Researcher: The target is a VRR-NUC domain-containing protein from Staphylococcaceae: MRENKIEQHLKNEIEKMNGMCLKFTSSIRGVPDRIILLPENRIYFVELKNEKGRLSKTQKYVHKQFKKLGVHVYVPYSKSEVDKFIDEVCKNGN

The starting antibody Fv, numbered sequentially along each chain, is: VH: QVQLVQSGAEVKKPGASVKVSCKAFGYKFKKYPIHWVRQAPGQGLEWVGWITPLLDTTRYAQKFQGRVTMTRDTSISTAYMELSRLRSDDTAVYYCARQKNSYSFSLGSWGQGTMVTVSS VL: DIQMTQSPSSVSASVGDRVTIACQASQYISYKLNWYQQRPGKAPQLLIYKASTLESGVPSRFSGSGSGTDFTLTINSLQPEDFATYYCQQDYDLMVTFGGGTKLEIK

Folding the sequences together gives this model.
């Protein structure tokens, strides 16, 4: 599955939830590529990968720094992993 | 209980426009998208589109692009569907429906329907 | 757009019968399928969501199954109130589509 099809699926799922799925950028390399905004002050960070992708050393480091601050970065590698993220994380914040 | 109450039946000539309303009761209107679905006499269900009342975002079925406009007035918890340049094959019952929850397009609550008749 | 194909388009059955209605998606839709019941002159009502989860108040004689592209609605031991039209609907895409419907008639 191409990464852009996985990305479009995530965007669609977030739109169904009355939310925004935005590109996230920073002067710091390795930040997650998406920030998700959902109603009632729910914010999530996502690093999208295709099935053959992997985290770079820089991404692993930055994700670890996020975790030290209590912020988890979700890393789905497929449409089905996006579905799992939606079902187990985004819906549970209802 | 969730309740959607639609405006009354309309009779229109070809080329005219119609605006159907859907007033929502029993829930926080901004939290749930509203879908519009139509059904021609003796036919199946046809999705027209949806609107997110919080962000005022709309999506329309390709067939209706350029002829349908969905709006809402959050102060009176009401959604609207306007269909322009009406033709005889737009004759149908138009339903509004609310999603069962805030994350899926399972349509859990339906209005009573508004019959729109287009005849010359 | 994801096309939803229902079969049969109509079926005649007797009270007490078991009826199965099929719905096929033109592409993968996971478990994102809903079933609706529409009685004559009434708005549709949600019957089953997520392929197999019964909506509140729906009798246990209704069941749904399937995933991916092939889905089934089963009604065990038909009752007089079950004579209606049934629609499937995919919930996978932003562009919602319905099946063509299956009319269940009394024999």
């Amino acid at each position: 599955m191409r990464e852009n099809k996985i990305e479009q699926h995530l965007k669609n799922e977030i739109e169904k939830m009355n939310g925004m799925c935005l590109k996230f950028t920073s002067s710091i390399r390795g930040v997650p590529d998406r920030i998700i905004l959902l109603p009632e002050n729910r914010i999530y960070f996502v690093e999208l990968k295709n099935e053959k992708g992997r985290l770079s050393k820089t991404q692993k480091y930055v994700h670890k720094q996020f975790k030290k601050l209590g912020v988890h970065v979700y890393v789905p590698y497929s449409k089905s992993e996006v579905d799992k993220f939606i079902d187990e994380v985004c819906k549970n914040g209802n | 209980q969730v309740q959607l109450v639609q405006s009354g039946a309309e009779v229109k000539k070809p080329g005219a426009s119609v605006k159907v309303s859907c007033k929502a009761f029993g829930y926080k209107f901004k939290k749930y998208p509203i879908h519009w679905v139509r059904q021609a006499p003796g036919q199946g269900l046809e999705w027209v589109g949806w609107i997110t009342p919080l962000l005022d975002t709309t999506r329309y079925a390709q067939k209706f692009q350029g002829r349908v406009t969905m709006t809402r007035d959050t102060s009176i918890s009401t959604a609207y569907m306007e269909l322009s340049r009406l033709r005889s094959d737009d004759t149908a019952v138009y339903y509004c429906a609310r999603q069962k929850n805030s994350y899926s397009f399972s349509l859990g609550s339906w209005g009573q329907g508004t019959m729109v008749t287009v005849s010359s | 757009d994801i096309q939803m194909t229902q079969s049969p388009s109509s079926v005649s059955a007797s009270v007490g019968d078991r009826v199965t209605i099929a719905c096929q998606a033109s592409q993968y839709i996971s478990y994102k399928l809903n079933w609706y019941q529409q009685r004559p002159g009434k708005a549709p009502q949600l019957l089953i969501y997520k392929a197999s989860t019964l909506e509140s108040g729906v009798p246990s004689r209704f069941s749904g199954s399937g995933s991916g592209t092939d889905f089934t609605l089963t009604i065990n031991s038909l009752q007089p109130e079950d004579f209606a039209t049934y629609y499937c609907q995919q919930d996978y895409d932003l562009m919602v589509t319905f099946g063509g419907g299956t009319k269940l008639e009394i024999k």

Modeller: All structures and binding effects here come from computed models of the complex, not from measurements.

Researcher: Light K32 forms a salt bridge with target E13 but sits near the like-charged target K16. What does K32Y do?

Modeller: It is expected to hurt. Tyrosine lies against target H9 and hydrogen-bonds to target D83, which apparently cannot make up for the lost charge pair. The starting design remains the reference.

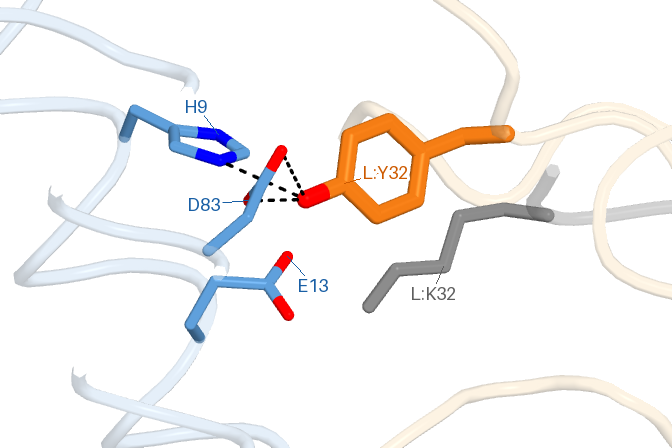
Light K32Y by target H9, E13 and D83, with the old side chain gray, the new one orange and target residues blue. Throughout, dashed lines are the polar contacts of just the one model drawn; a bond that most other predictions lack is treated as absent in the text.

Researcher: Heavy W50 rests against target E15. What about W50E?

Modeller: That should hurt. The glutamate cannot be placed reliably, but trading a broad ring for an acid beside another acid is plausibly unfavorable.

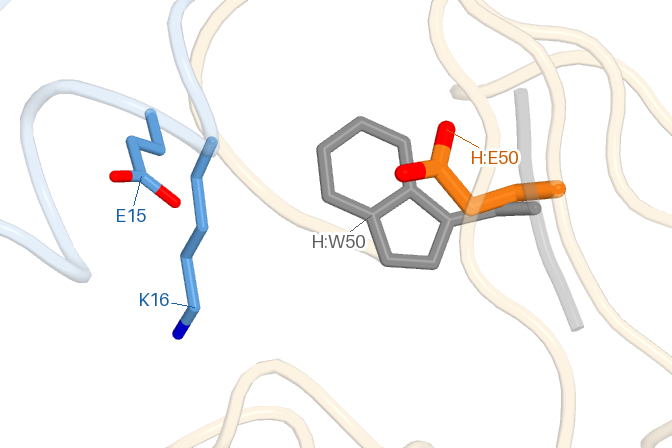
Heavy W50E by target E15 and K16.

Researcher: Light S30, in CDR-L1, only grazes target D83. And S30Y?

Modeller: No real change is expected. Tyrosine contacts target D83 and D87, hydrogen-bonding to the latter, yet the added contacts bring no evident benefit. Serine stays.

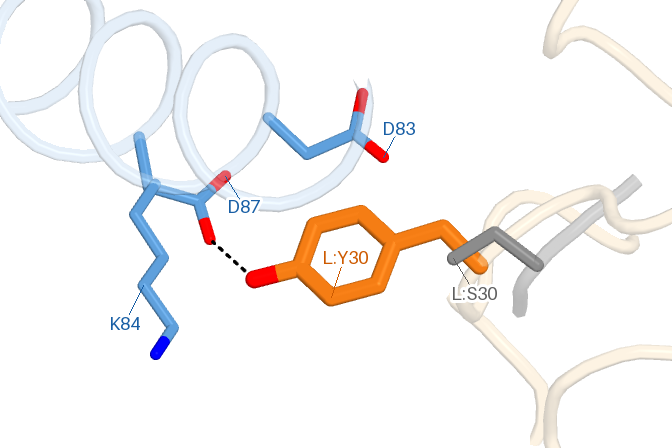
Light S30Y by target D83, K84 and D87.

Researcher: Light Y92 touches target H9, and its backbone bonds to target K16. How does Y92L fare?

Modeller: It is predicted to be neutral and is not kept. The backbone bond survives, while the H9 contact goes, as does that of heavy Y103 with target N94. The ring seems dispensable.

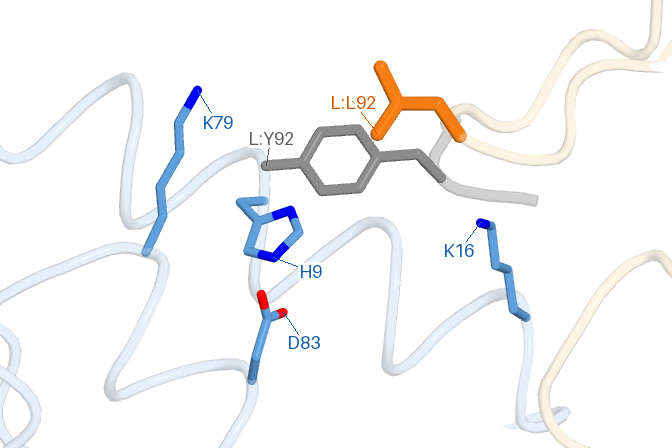
Light Y92L by target H9, K16, K79 and D83.

Researcher: Heavy Y103, in CDR-H3, lies against target M17, K91 and N94, while light S30 skims target D83. What of heavy Y103R/light S30D?

Modeller: The pair is expected to hurt badly. Neither new side chain has a dependable position. Losing aromatic packing or putting an acid near target D83 could each be responsible.

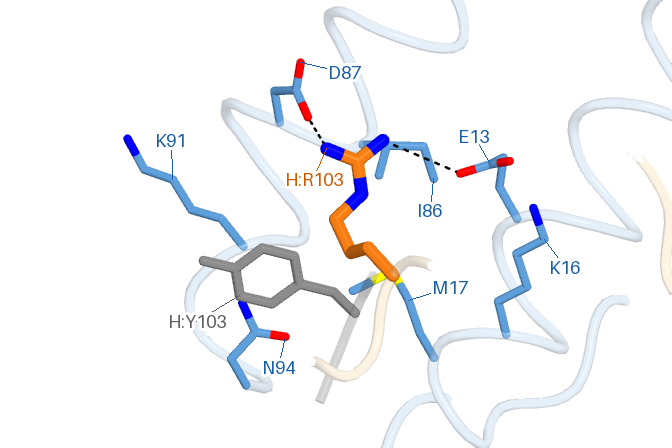
Heavy Y103R by target M17, K91, N94 and their neighbors.

Researcher: The backbone of heavy K30 bonds to target N18, and light L94 nestles against target N12, E15 and K16. What happens with heavy K30Q/light L94N?

Modeller: Predicted binding holds level, so the reference stands. Glutamine keeps the backbone bond, asparagine hydrogen-bonds to target N12 and E15, and heavy Y103 loses target N94. The new polar bonds may just offset the reduced packing.

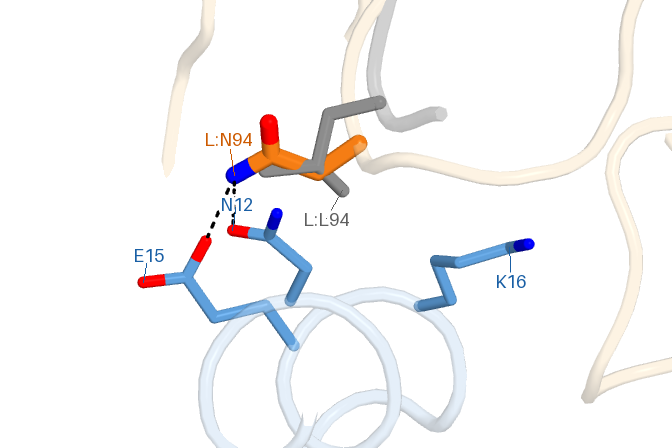
Light L94N by target N12, E15 and K16.

Researcher: Heavy T52 hardly reaches target N18, and light Y92 meets target H9 and K16. How about heavy T52S/light Y92E?

Modeller: This candidate is expected to help and becomes the reference. Serine hydrogen-bonds to target N18. Glutamate keeps the backbone bond and forms a salt bridge with target K79, despite nearing target E13. Hydrogen bonds also appear from heavy S102 to target N94 and from light Y31 to target D87. Better polar pairing may explain the gain, though neither mutation can be credited alone.

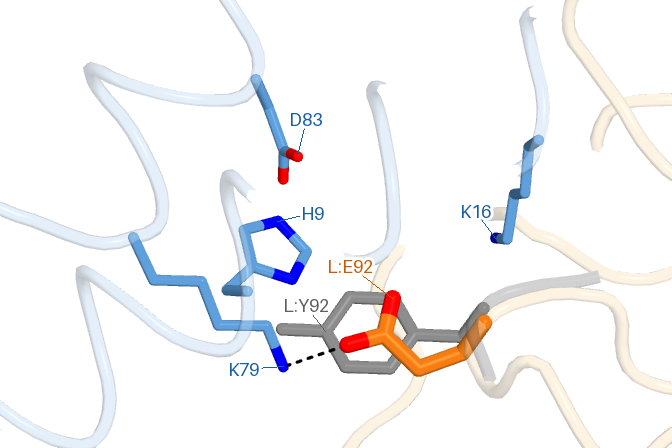
Light Y92E by target H9, K16, K79 and D83.

Researcher: Heavy S102 now bonds to target N94, and light D93 brushes target N12 and K16. What does heavy S102F/light D93E do?

Modeller: It should hurt severely. The placement of both residues is uncertain, so contacts offer no explanation, though a bulky ring may fit poorly where serine donates or accepts a hydrogen bond.

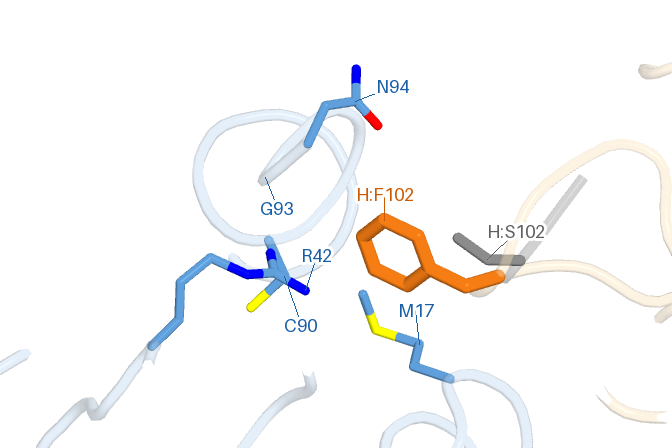
Heavy S102F by target M17, R42, C90, G93 and N94.

Researcher: Heavy P33 sits against target N18, and heavy L54 against target P39. And P33H/L54Y?

Modeller: Together they are predicted to help, and both carry forward. Histidine hydrogen-bonds to target N18 and the E15 backbone while touching K16. Tyrosine spans target N18 and P39. Fuller coverage of this helix end and the nearby loops probably outweighs light Y31 losing its bond to target D87.

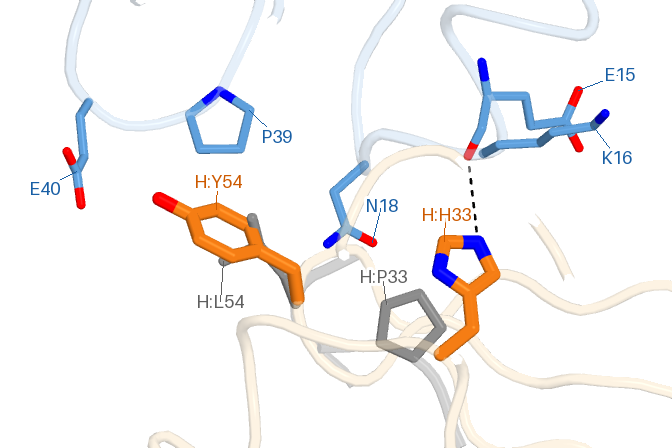
Heavy P33H/L54Y by target E15, K16, N18, P39 and E40.

Researcher: Heavy Q99 has marginal contact with target K16, as does light D93 with target N12 and K16. What about heavy Q99Y/light D93Y?

Modeller: Expect it to hurt. Heavy Y99 bonds to the target K16 backbone, and light Y93 only grazes that residue. These contacts do not explain the setback.

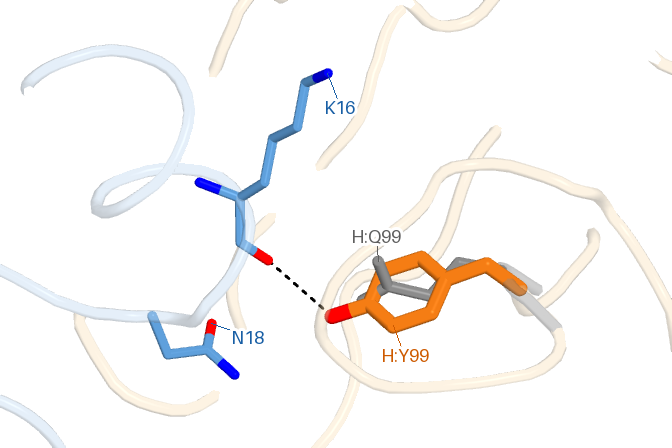
Heavy Q99Y by target K16 and N18.

Researcher: Heavy L55 touches target N18, and heavy Y103 touches target M17 and K91. How does L55F/Y103T compare?

Modeller: It is expected to make little difference and is set aside. Both residues keep those partners, threonine adds target I86, and light K50 pairs with target D87. Heavy H33 loses target N18, however, so gains and losses may cancel.

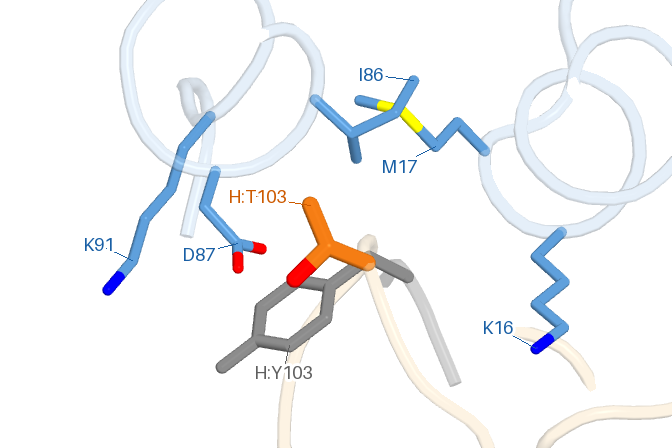
Heavy Y103T by target M17, I86, K91 and their neighbors.

Researcher: Heavy P53 has no consistent contact with the target. What of P53V?

Modeller: It should neither help nor hurt, probably because valine does not engage the target either. Proline stays.

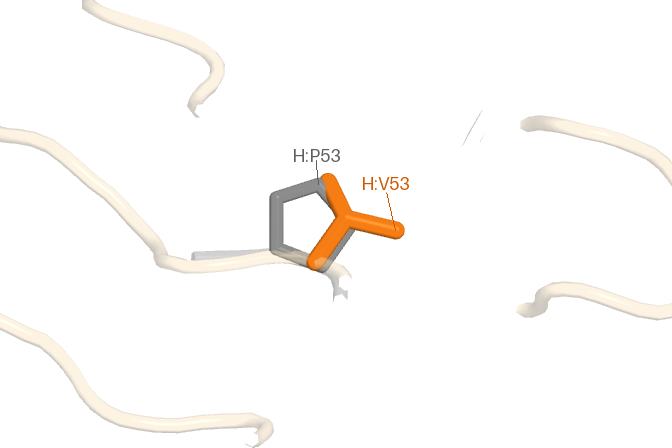
Heavy P53V, with no target residue close enough to show.

Researcher: With heavy L55 still against target N18, what does L55W do?

Modeller: It is expected to help, and it joins the reference. Tryptophan hydrogen-bonds to the target N18 backbone and covers N18 and M20. Its reach and ring NH, which leucine and phenylalanine lack, likely account for the gain. That comes despite heavy H33 losing target N18 and light E92 losing its bridge to target K79.

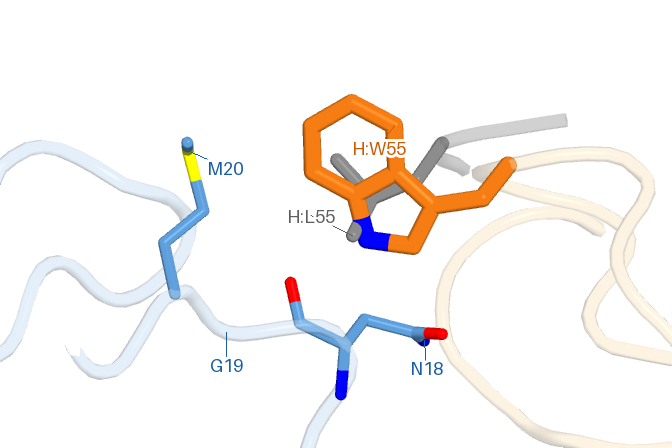
Heavy L55W by target N18, G19 and M20.

Researcher: Heavy F105 leans on target K16, and light L94 on target N12, E15 and K16. And heavy F105Q/light L94Q?

Modeller: This is predicted to hurt a great deal. Both glutamines still touch target K16, and light Q94 hydrogen-bonds to target N12 and E15. Polar contacts appear elsewhere too, but heavy W50 comes off target E15. This helix seems to need some nonpolar cover. Since the earlier candidate with light N94 is neutral, suspicion leans toward losing heavy F105, though nothing isolates it.

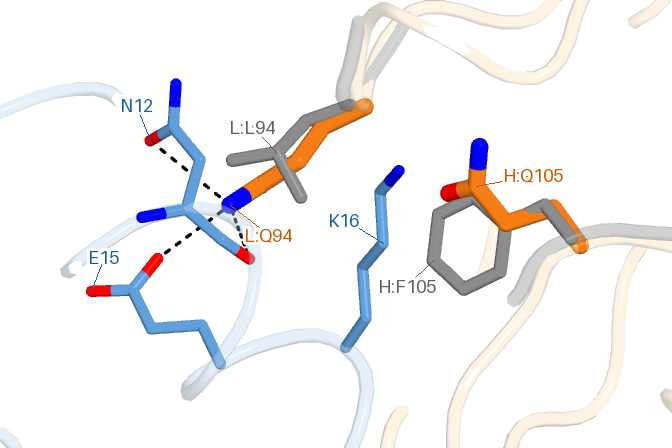
Light L94Q/heavy F105Q by target N12, E15 and K16.

Researcher: Light K32 now bridges target E13 and D83, still near target K16. What about K32L?

Modeller: The mutation should hurt. Leucine rests on target D83, which light S30 and Y31 also engage, but both salt bridges vanish. As with tyrosine here, the missing positive charge is the likely cost.

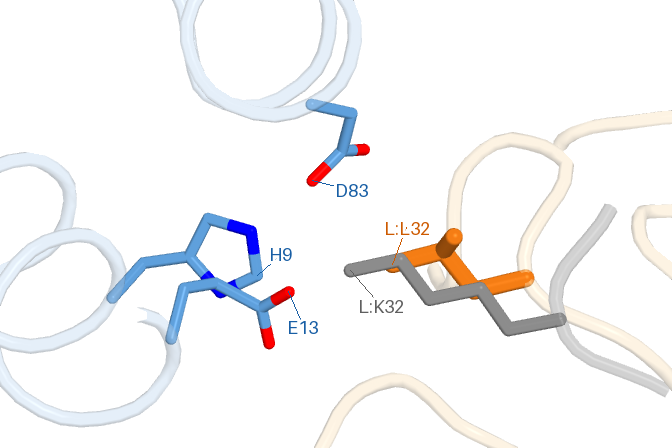
Light K32L by target H9, E13 and D83.

Researcher: Heavy K31 bonds through its backbone to target N18 and also reaches the target N94 backbone, while heavy F105 covers target K16. How does K31T/F105D fare?

Modeller: It is expected to hurt. Threonine keeps only the N18 bond, and aspartate touches target K16 without forming a salt bridge. Light L94 loses target E15, and new heavy-chain bonds to target N18 and E40 apparently do not compensate. Either mutation could be responsible.

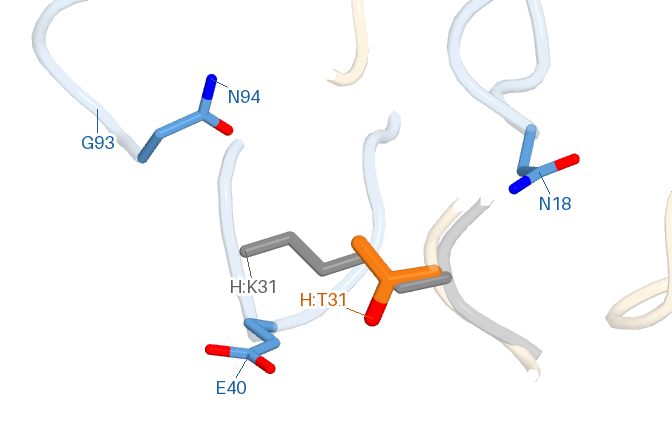
Heavy K31T by target N18, E40, G93 and N94.

Researcher: Which design is best overall?

Modeller: The one with heavy P33H/T52S/L54Y/L55W and light Y92E. Its predicted binding is far better than at the start, with moderate confidence in the interface. Its sequence is: VH: QVQLVQSGAEVKKPGASVKVSCKAFGYKFKKYHIHWVRQAPGQGLEWVGWISPYWDTTRYAQKFQGRVTMTRDTSISTAYMELSRLRSDDTAVYYCARQKNSYSFSLGSWGQGTMVTVSS VL: DIQMTQSPSSVSASVGDRVTIACQASQYISYKLNWYQQRPGKAPQLLIYKASTLESGVPSRFSGSGSGTDFTLTINSLQPEDFATYYCQQDEDLMVTFGGGTKLEIK

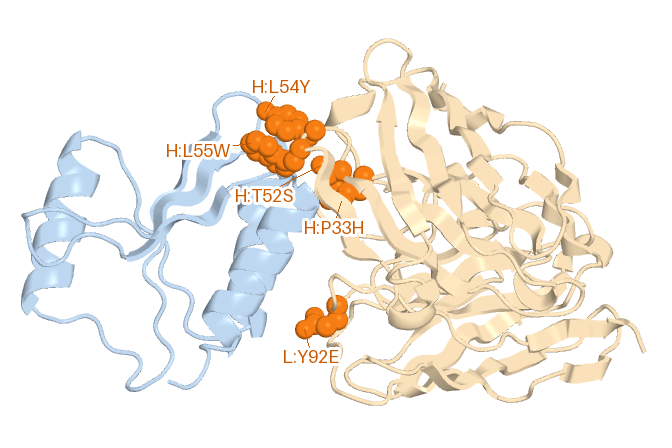
The final complex, with the target pale blue, the binder pale orange and the changed side chains as orange spheres.

Researcher: What does this target want from a binder?

Modeller: The predictions favor surrounding target E15, K16 and N18, out to M20 and P39, with side chains that pack and hydrogen-bond. Tryptophan at heavy 55 has the clearest support. Histidine at heavy 33, serine at heavy 52, tyrosine at heavy 54 and glutamate at light 92 are supported only as members of pairs, and that glutamate ends up unpaired near target D83.

Along the target helix, the models favor aromatic rings at heavy 50 and probably heavy 105, with heavy R59 pairing with target E15 and light L94 packing alongside. They also favor a positive charge at light 32, between target E13 and D83. They argue against removing that charge, placing an acid at heavy 50, or making heavy 105 and light 94 polar together, even when that adds hydrogen bonds.